# Mutations in a minibinder against a bacterial glutaredoxin

Target glutaredoxin: MQDEVRSRIDELIKNNRVMVFMKGNKVFPSCGFSAQVVQILKHHGAEFETFNVLSDPDVRAGIKEYSDWPTIPQVYVDGEFVGGCDIVTDMHNSGELQKVLVVES

Starting 81-residue minibinder: GSEKLFDYGSEEEFAAFMRSQFREAFSIAKAQGFTKKEWREEAFSLLDLAEADVENPKDYPIELLALKIMKRLVDEVIAEN

Structure prediction before any mutation:
Amino acid sequence: MQDEVRSRIDELIKNNRVMVFMKGNKVFPSCGFSAQVVQILKHHGAEFETFNVLSDPDVRAGIKEYSDWPTIPQVYVDGEFVGGCDIVTDMHNSGELQKVLVVES
Amino acid sequence: GSEKLFDYGSEEEFAAFMRSQFREAFSIAKAQGFTKKEWREEAFSLLDLAEADVENPKDYPIELLALKIMKRLVDEVIAEN
């Protein structure tokens, strides 16, 4: 992965407490798994930002290397990789996702 | 893989889920002043990008089927309004 691409990914993750790399965008997910992640985050009332990896092939490849995770979507919270659709769904169903998403003031 | 496959046994469940997502998306776009034509152009632009991402259609028939369904759902949602 090029240093420029890594820096772009770092900035997205650092500048957005909850950051989602997905197919499509927040309003129009273009993949069922991406849509499910967005729906779950909306259900929790989370403030989050999205990046459509299909618009940038370097980020699409880079984000998989960055997390060592082979699939899209990918969710980051407080600078840390949380998981893809399966993990986020499991955490939602168990109540663990709410704990990760809670903002301490 | 979650990005390639998400429900083997239920095309109907996938379609119902994505239809509800697209109804919400159209409702938001309409409130922002988008026409049916403008929303369709944006939706198909995003879906065409996703379709172009499928490198070998013989190896990923389920992904292509999902995209075909989603394009049909966009037009069905428009027709409802």

All structures and binding outcomes were estimated by computation, and none was measured.

The starting site centred on a target loop carrying Phe28 and Ser30, with side chains from all three binder helices surrounding Phe28. Binder helix 1 also lay along target Ala35, Gln36, Gln39 and Lys42, while helix 2 reached target Lys23, Leu54 and Arg60. Each mutant was made from the best design so far, initially the starting sequence.

## E3W/A50N

Binder Glu3, in the N-terminal loop, grazed target Phe33, and Ala50 in helix 2 lightly touched target Ser30 and Leu54. These mutations were predicted to undermine the interaction severely. Trp3 found no stable partner, while Asn50 packed against both of alanine's neighbours and hydrogen-bonded to target Ser30. Those bonds may not have repaid the cost of burying an amide.

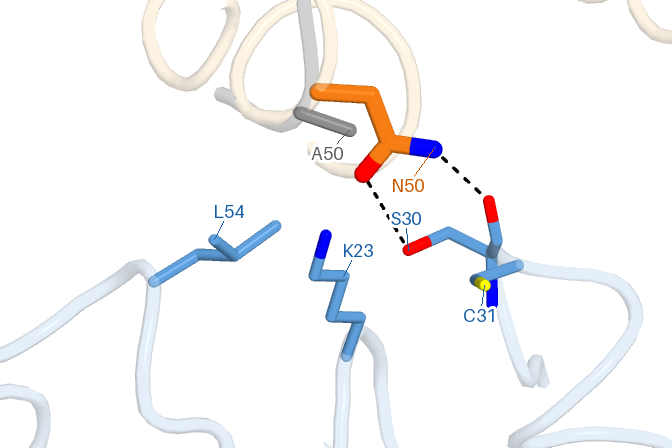
A50N is shown with the old side chain in gray, the new in orange, and target Lys23, Ser30, Cys31 and Leu54 in blue. Throughout, dashed lines are the polar contacts of just the one model drawn; the text counts only contacts that most of the models share.

## L47S/D53E

In binder helix 2, Leu47 rested on target Phe28 and Ser30, while Asp53 touched target Leu54 and formed salt bridges with Lys23 and Arg60. The computed verdict was a large loss. The mutant could not be placed reliably, possibly because serine left Phe28 without part of its nonpolar cover.

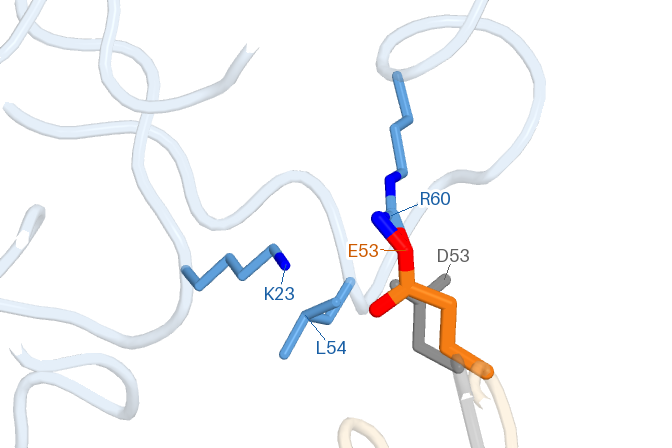
D53E is shown with target Lys23, Leu54 and Arg60.

## E3H/D53E

This mutant lengthened the binder's salt-bridging Asp53 and replaced Glu3, near target Phe33. Affinity was expected to fall sharply. His3 made no lasting contact, and Glu53 kept target Leu54 but lost the bridges. Binder Leu49 gained target Ser55, while binder Phe17 lost target Gln39. Glutamate preserved the charge, so its length may have fitted poorly.

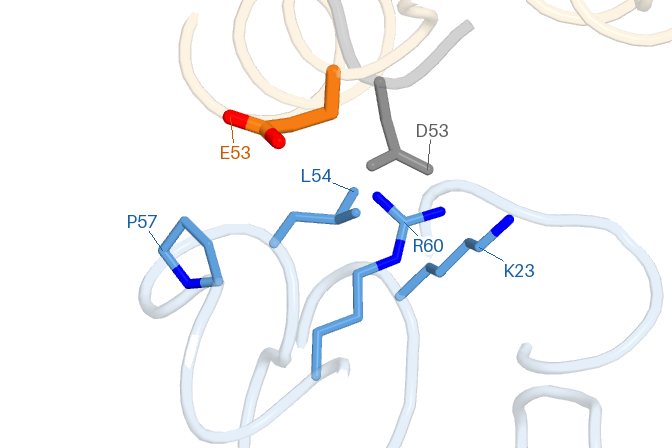
D53E is shown with target Lys23, Leu54, Pro57 and Arg60.

## E24Q/L46H

Binder Glu24 in helix 1 formed a salt bridge with target Lys42, and Leu46 in helix 2 lay against target Phe28. The modelled outcome for engagement was a large loss. Neutral Gln24 only brushed Lys42, while His46 still met Phe28. The missing bridge or the fit of a rigid imidazole could have been responsible.

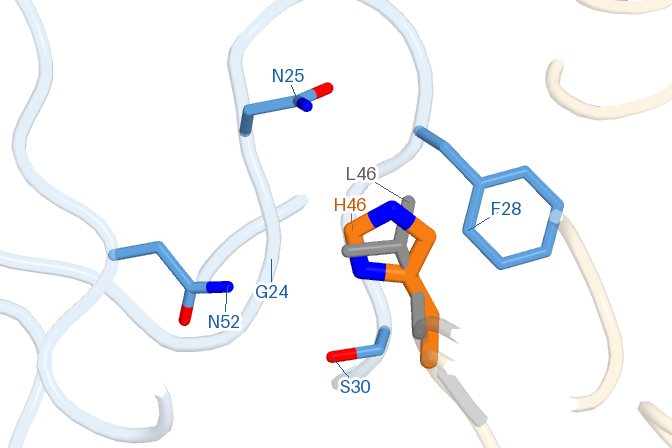
L46H is shown with target Phe28, Ser30 and Asn52.

## K4N/A43S/K68P/M70K

Binder Ala43 in helix 2 contacted target Phe28, and Met70 in helix 3 contacted target Ser30; neither lysine had a steady partner. With these mutations, predicted binding appeared greatly diminished. No dependable complex emerged. Proline probably disturbed helix 3, and polar groups at positions 43 and 70 may have spoiled nonpolar packing.

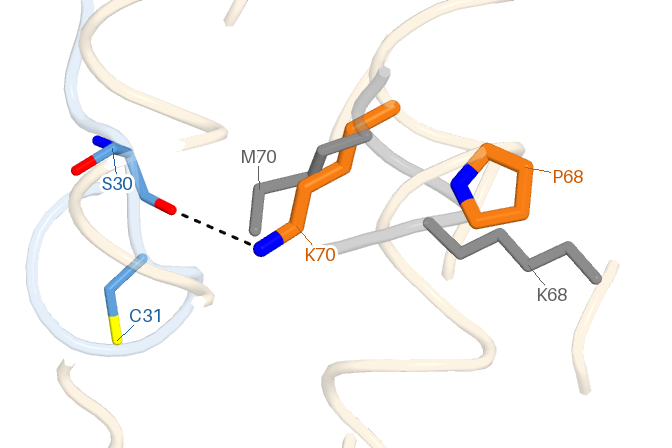
M70K/K68P is shown with target Ser30 and Cys31.

## E24Y/L47V

Binder Glu24 paired with target Lys42, and binder Leu47 covered target Phe28 and Ser30. Replacing them was predicted to be a major regression from the best design so far. The binding arrangement became uncertain. Valine, shorter than leucine and less suited to helices, may have failed to reach the target loop.

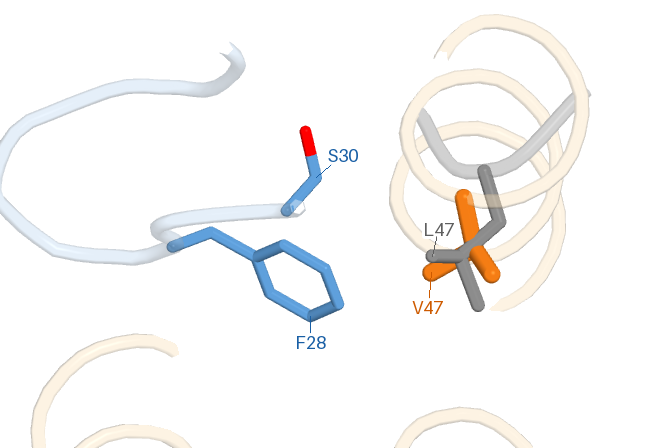
L47V is shown with target Phe28 and Ser30.

## E3L/A43L

Leucine replaced binder Glu3, at the edge of target Phe33, and binder Ala43, against target Phe28. The changes strongly undermined the modelled interaction. Leu3 held no contact and Leu43 retained Phe28, but the binder shifted. Its Met70 gained target Cys31, while its Met18, Glu24 and Val74 lost target Ala35, Lys42 and Phe28, respectively. Extra bulk at position 43 plausibly displaced it.

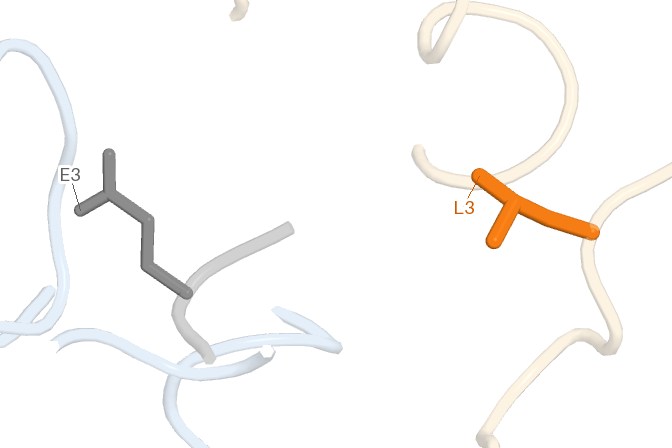
E3L is shown with the old binder laid onto the new pose and no target residue near enough to draw.

## L5W/Q21M

Binder Leu5 in the N-terminal loop had no regular partner, and Gln21 in helix 1 skimmed target Ala35 and Gln39. The computed verdict was neutral, and the mutations were not kept. Trp5 stayed unengaged, while Met21 packed against target Pro29 and Ala35, apparently adding too little to matter.

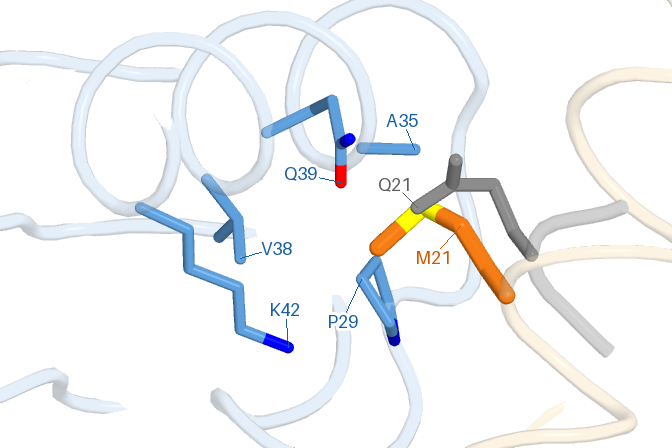
Q21M is shown with target Pro29, Ala35 and Gln39.

## E3P/E24K/L46K/L49H

Binder Glu3 grazed target Phe33, while binder Glu24, Leu46 and Leu49 engaged target Lys42, Phe28 and Leu54, respectively. Affinity was expected to drop steeply. No credible placement was found. The new lysines may have been repelled by a site already bearing Lys23, Lys42 and Arg60.

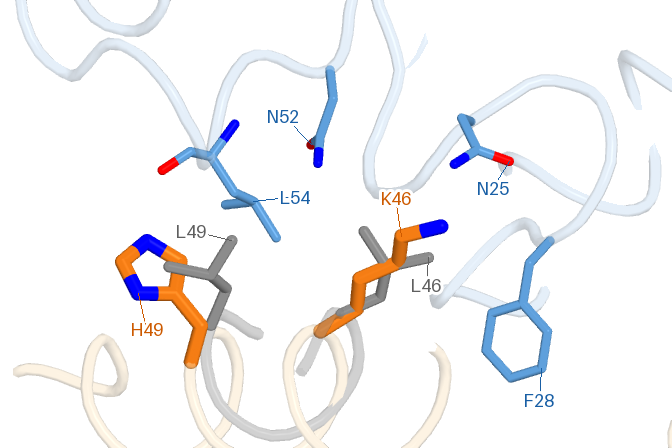
L46K/L49H is laid onto the earlier pose beside target Phe28, Asn52 and Leu54.

## L65K/L67Y

In binder helix 3, Leu65 made no persistent contact and Leu67 just reached target Ser30. The predicted outcome for engagement was a loss. Lys65 remained unpaired, and Tyr67 only skimmed target Ser30 and Cys31. Binder Glu3 gained a salt bridge to target Lys23, and binder Tyr8 a hydrogen bond to the target Gly32 backbone. However, binder Met70 left Ser30, perhaps crowded by Tyr67.

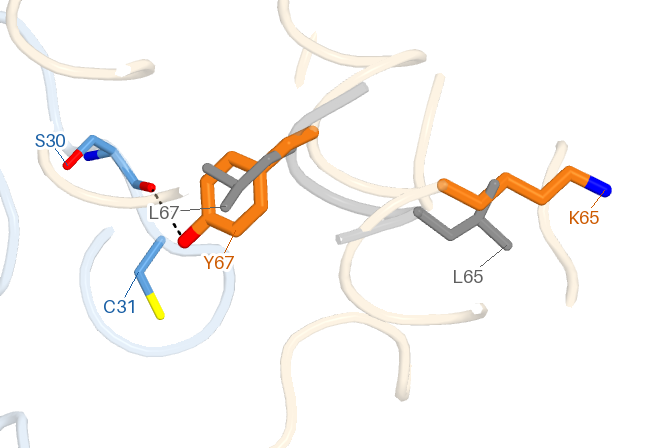
L67Y/L65K is shown with target Ser30 and Cys31.

## L5F/D53H

This mutant altered the binder's unengaged Leu5 and its Asp53, which bridged target Lys23 and Arg60. Modelled binding appeared essentially unaffected, and the starting design was retained. Phe5 found no partner, while His53 gave up the bridges and hydrogen-bonded through its backbone to Arg60. The bridges therefore seemed replaceable here.

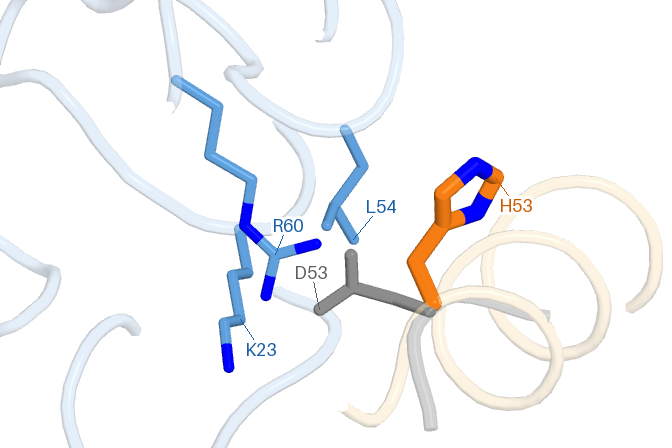
D53H is shown with target Lys23, Leu54 and Arg60.

## E24Q/M70S

Binder Glu24 paired with target Lys42, and binder Met70 leaned on target Ser30. The mutant was computed to fall far behind the best design so far. Its position was unresolved, but serine was probably too short to supply methionine's packing.

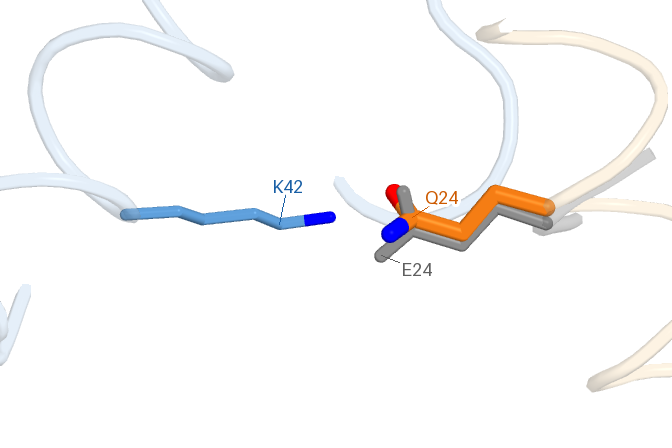
E24Q is shown with target Lys42.

## E38D/L49K

In binder helix 2, Glu38 had no stable target contact and Leu49 lay on target Leu54. These mutations greatly weakened the predicted interaction. No reliable complex formed in the model. Lys49 may have put positive charge too near target Lys23 and Arg60, and aspartate may have destabilized the helix.

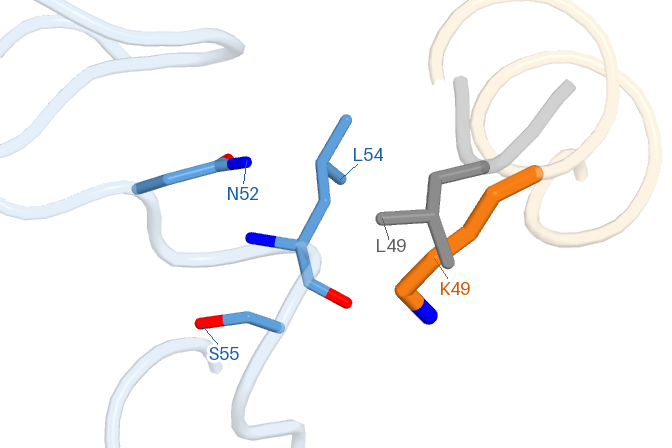
L49K is laid onto the earlier pose beside target Asn52, Leu54 and Ser55.

## G9M/W39F

Binder Gly9 in the N-terminal loop lacked a steady contact, and Trp39 in helix 2 flanked target Phe28. The computed verdict was a gain, and both mutations were carried forward. Met9 packed against target Gln36 and Gln39, while binder Phe39 only grazed Phe28. The binder shifted, bringing its Leu5 onto target Gly32 and Phe33 and its Tyr8 onto target Thr89. Its Phe17 and Ala25 lost target Gln36 and Val27, respectively. Better anchoring of the loop probably outweighed these losses.

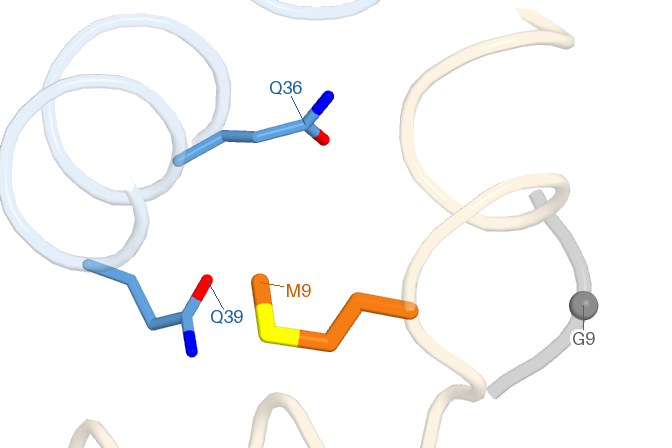
G9M is shown with target Gln36 and Gln39, the old binder laid onto the new pose.

## E24S/L65K

Binder Glu24 now rested on target Val27 rather than pairing with Lys42, and binder Leu65 still had no partner. Affinity was expected to increase, and this mutant became the best design so far. Ser24 scarcely met Val27, and Lys65 stayed unengaged. Elsewhere, binder Glu55 hydrogen-bonded to the target Ile72 backbone, and binder Ile62 and Glu63 reached target Phe33 and Cys31, respectively. The benefit thus seemed indirect.

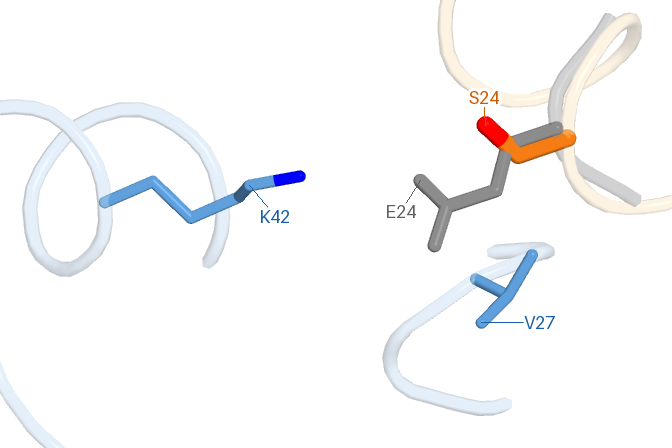
E24S is shown with target Val27 and Lys42.

## S2N/L46E/L49E/E51L

Binder Leu46 and Leu49 contacted target Phe28 and Leu54, respectively; binder Ser2 and Glu51 had no steady partners. The modelled outcome for engagement was an improvement, and all four mutations were kept. Both new glutamates preserved the leucines' contacts, and Glu46 added hydrogen bonds to target Ser30 and Asn52. Asn2 brushed target Phe33 and Asp86, while Leu51 stayed unengaged. Binder Ala50 and Glu63 gained target Lys23 and Gly32, respectively. Glutamate plausibly suited this basic patch by combining a nonpolar stem with an acidic tip.

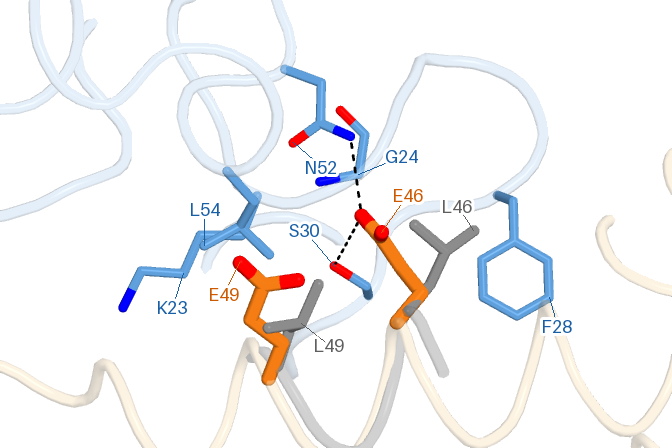
L46E/L49E is shown with target Lys23, Phe28, Ser30, Asn52 and Leu54.

## E46T/L47T

Binder Glu46 and Leu47 both covered target Phe28 and Ser30, with Glu46 hydrogen-bonding to target Ser30 and Asn52. With threonine at both positions, predicted binding appeared much diminished. No trustworthy placement remained. The short, branched side chains probably could not span the gap, and may have weakened helix 2.

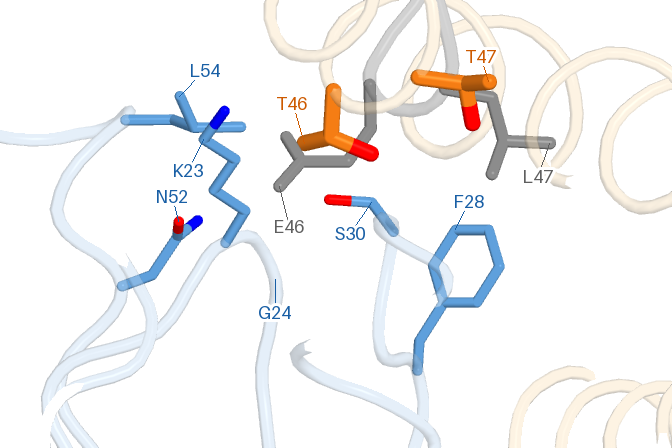
E46T/L47T is shown with target Phe28, Ser30 and Asn52.

## A25F/D53Y

Binder Ala25 in helix 1 now touched target Phe28, and binder Asp53 engaged target Lys23, Leu54 and Arg60. The aromatic replacements gave a large computed regression from the best design so far. The complex was poorly defined. Either ring may have been too bulky, particularly Phe25 in the crowded pocket around target Phe28.

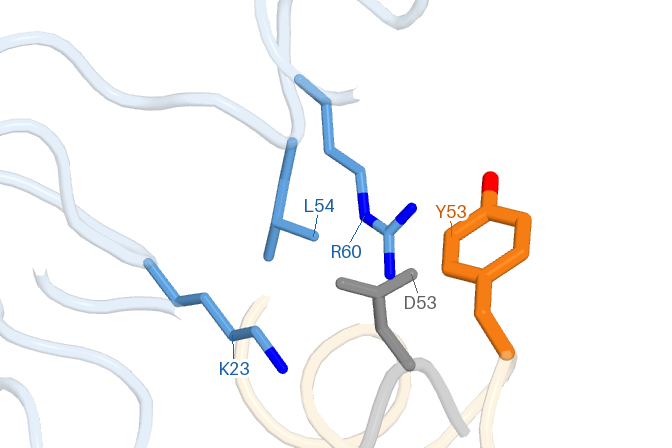
D53Y is laid onto the earlier pose beside target Lys23, Leu54 and Arg60.

## N2V/M9G/A50H/D53E

Binder Asn2 grazed target Phe33 and Asp86, and binder Met9 lay on target Gln36 and Gln39. In helix 2, Ala50 met target Lys23 and Ser30, and Asp53 bridged target Lys23 and Arg60. Together, the mutations severely undermined the predicted interaction. The binder had no convincing placement. Glycine probably removed a loop anchor, while His50 and Glu53 may have crowded Lys23.

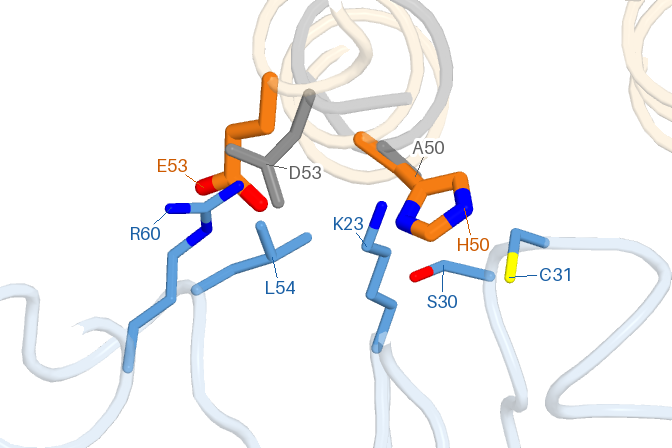
D53E/A50H is laid onto the earlier pose beside target Lys23, Ser30, Leu54 and Arg60.

## Best design overall

The best design carried S2N/G9M/E24S/W39F/L46E/L49E/E51L/L65K. It was predicted to bind far better than the starting design, with a confidently modelled interface.

Final sequence: GNEKLFDYMSEEEFAAFMRSQFRSAFSIAKAQGFTKKEFREEAFSELDEALADVENPKDYPIELKALKIMKRLVDEVIAEN

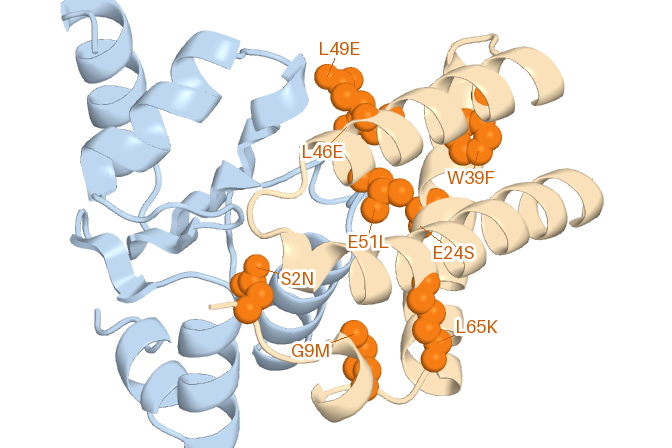
The final complex is shown with the target in pale blue, the binder in pale orange and the mutated side chains as orange spheres.

## What this target wants from a binder

Because mutations always came in groups, preferences at single positions remained inferences. The predictions favored a snug nonpolar pocket around target Phe28, built from binder Phe22, Leu47 and Val74, with small alanines at 25 and 43. Binder Ala50 and the long Met70 covered target Ser30.

Beside this pocket, they favored acidic binder residues: Glu46 hydrogen-bonding to target Ser30 and Asn52, Glu49 on target Leu54, and Asp53 and Glu55 facing target Lys23 and Arg60. Histidine was tolerated at 53 in the starting background. They also favored sizeable packing side chains, binder Tyr8, Met9 and Phe17, along the target helix bearing Gln36 and Gln39, with binder Ile62 and Glu63 against target Phe33. The salt bridge from binder position 24 was dispensable once the pose had shifted.

The binder changes to avoid, on these predictions, were shortening Leu47, making Met70 polar, enlarging the alanines at 25, 43 or 50, placing lysine at 46 or 49, placing glutamate or tyrosine at 53, and putting proline within a helix.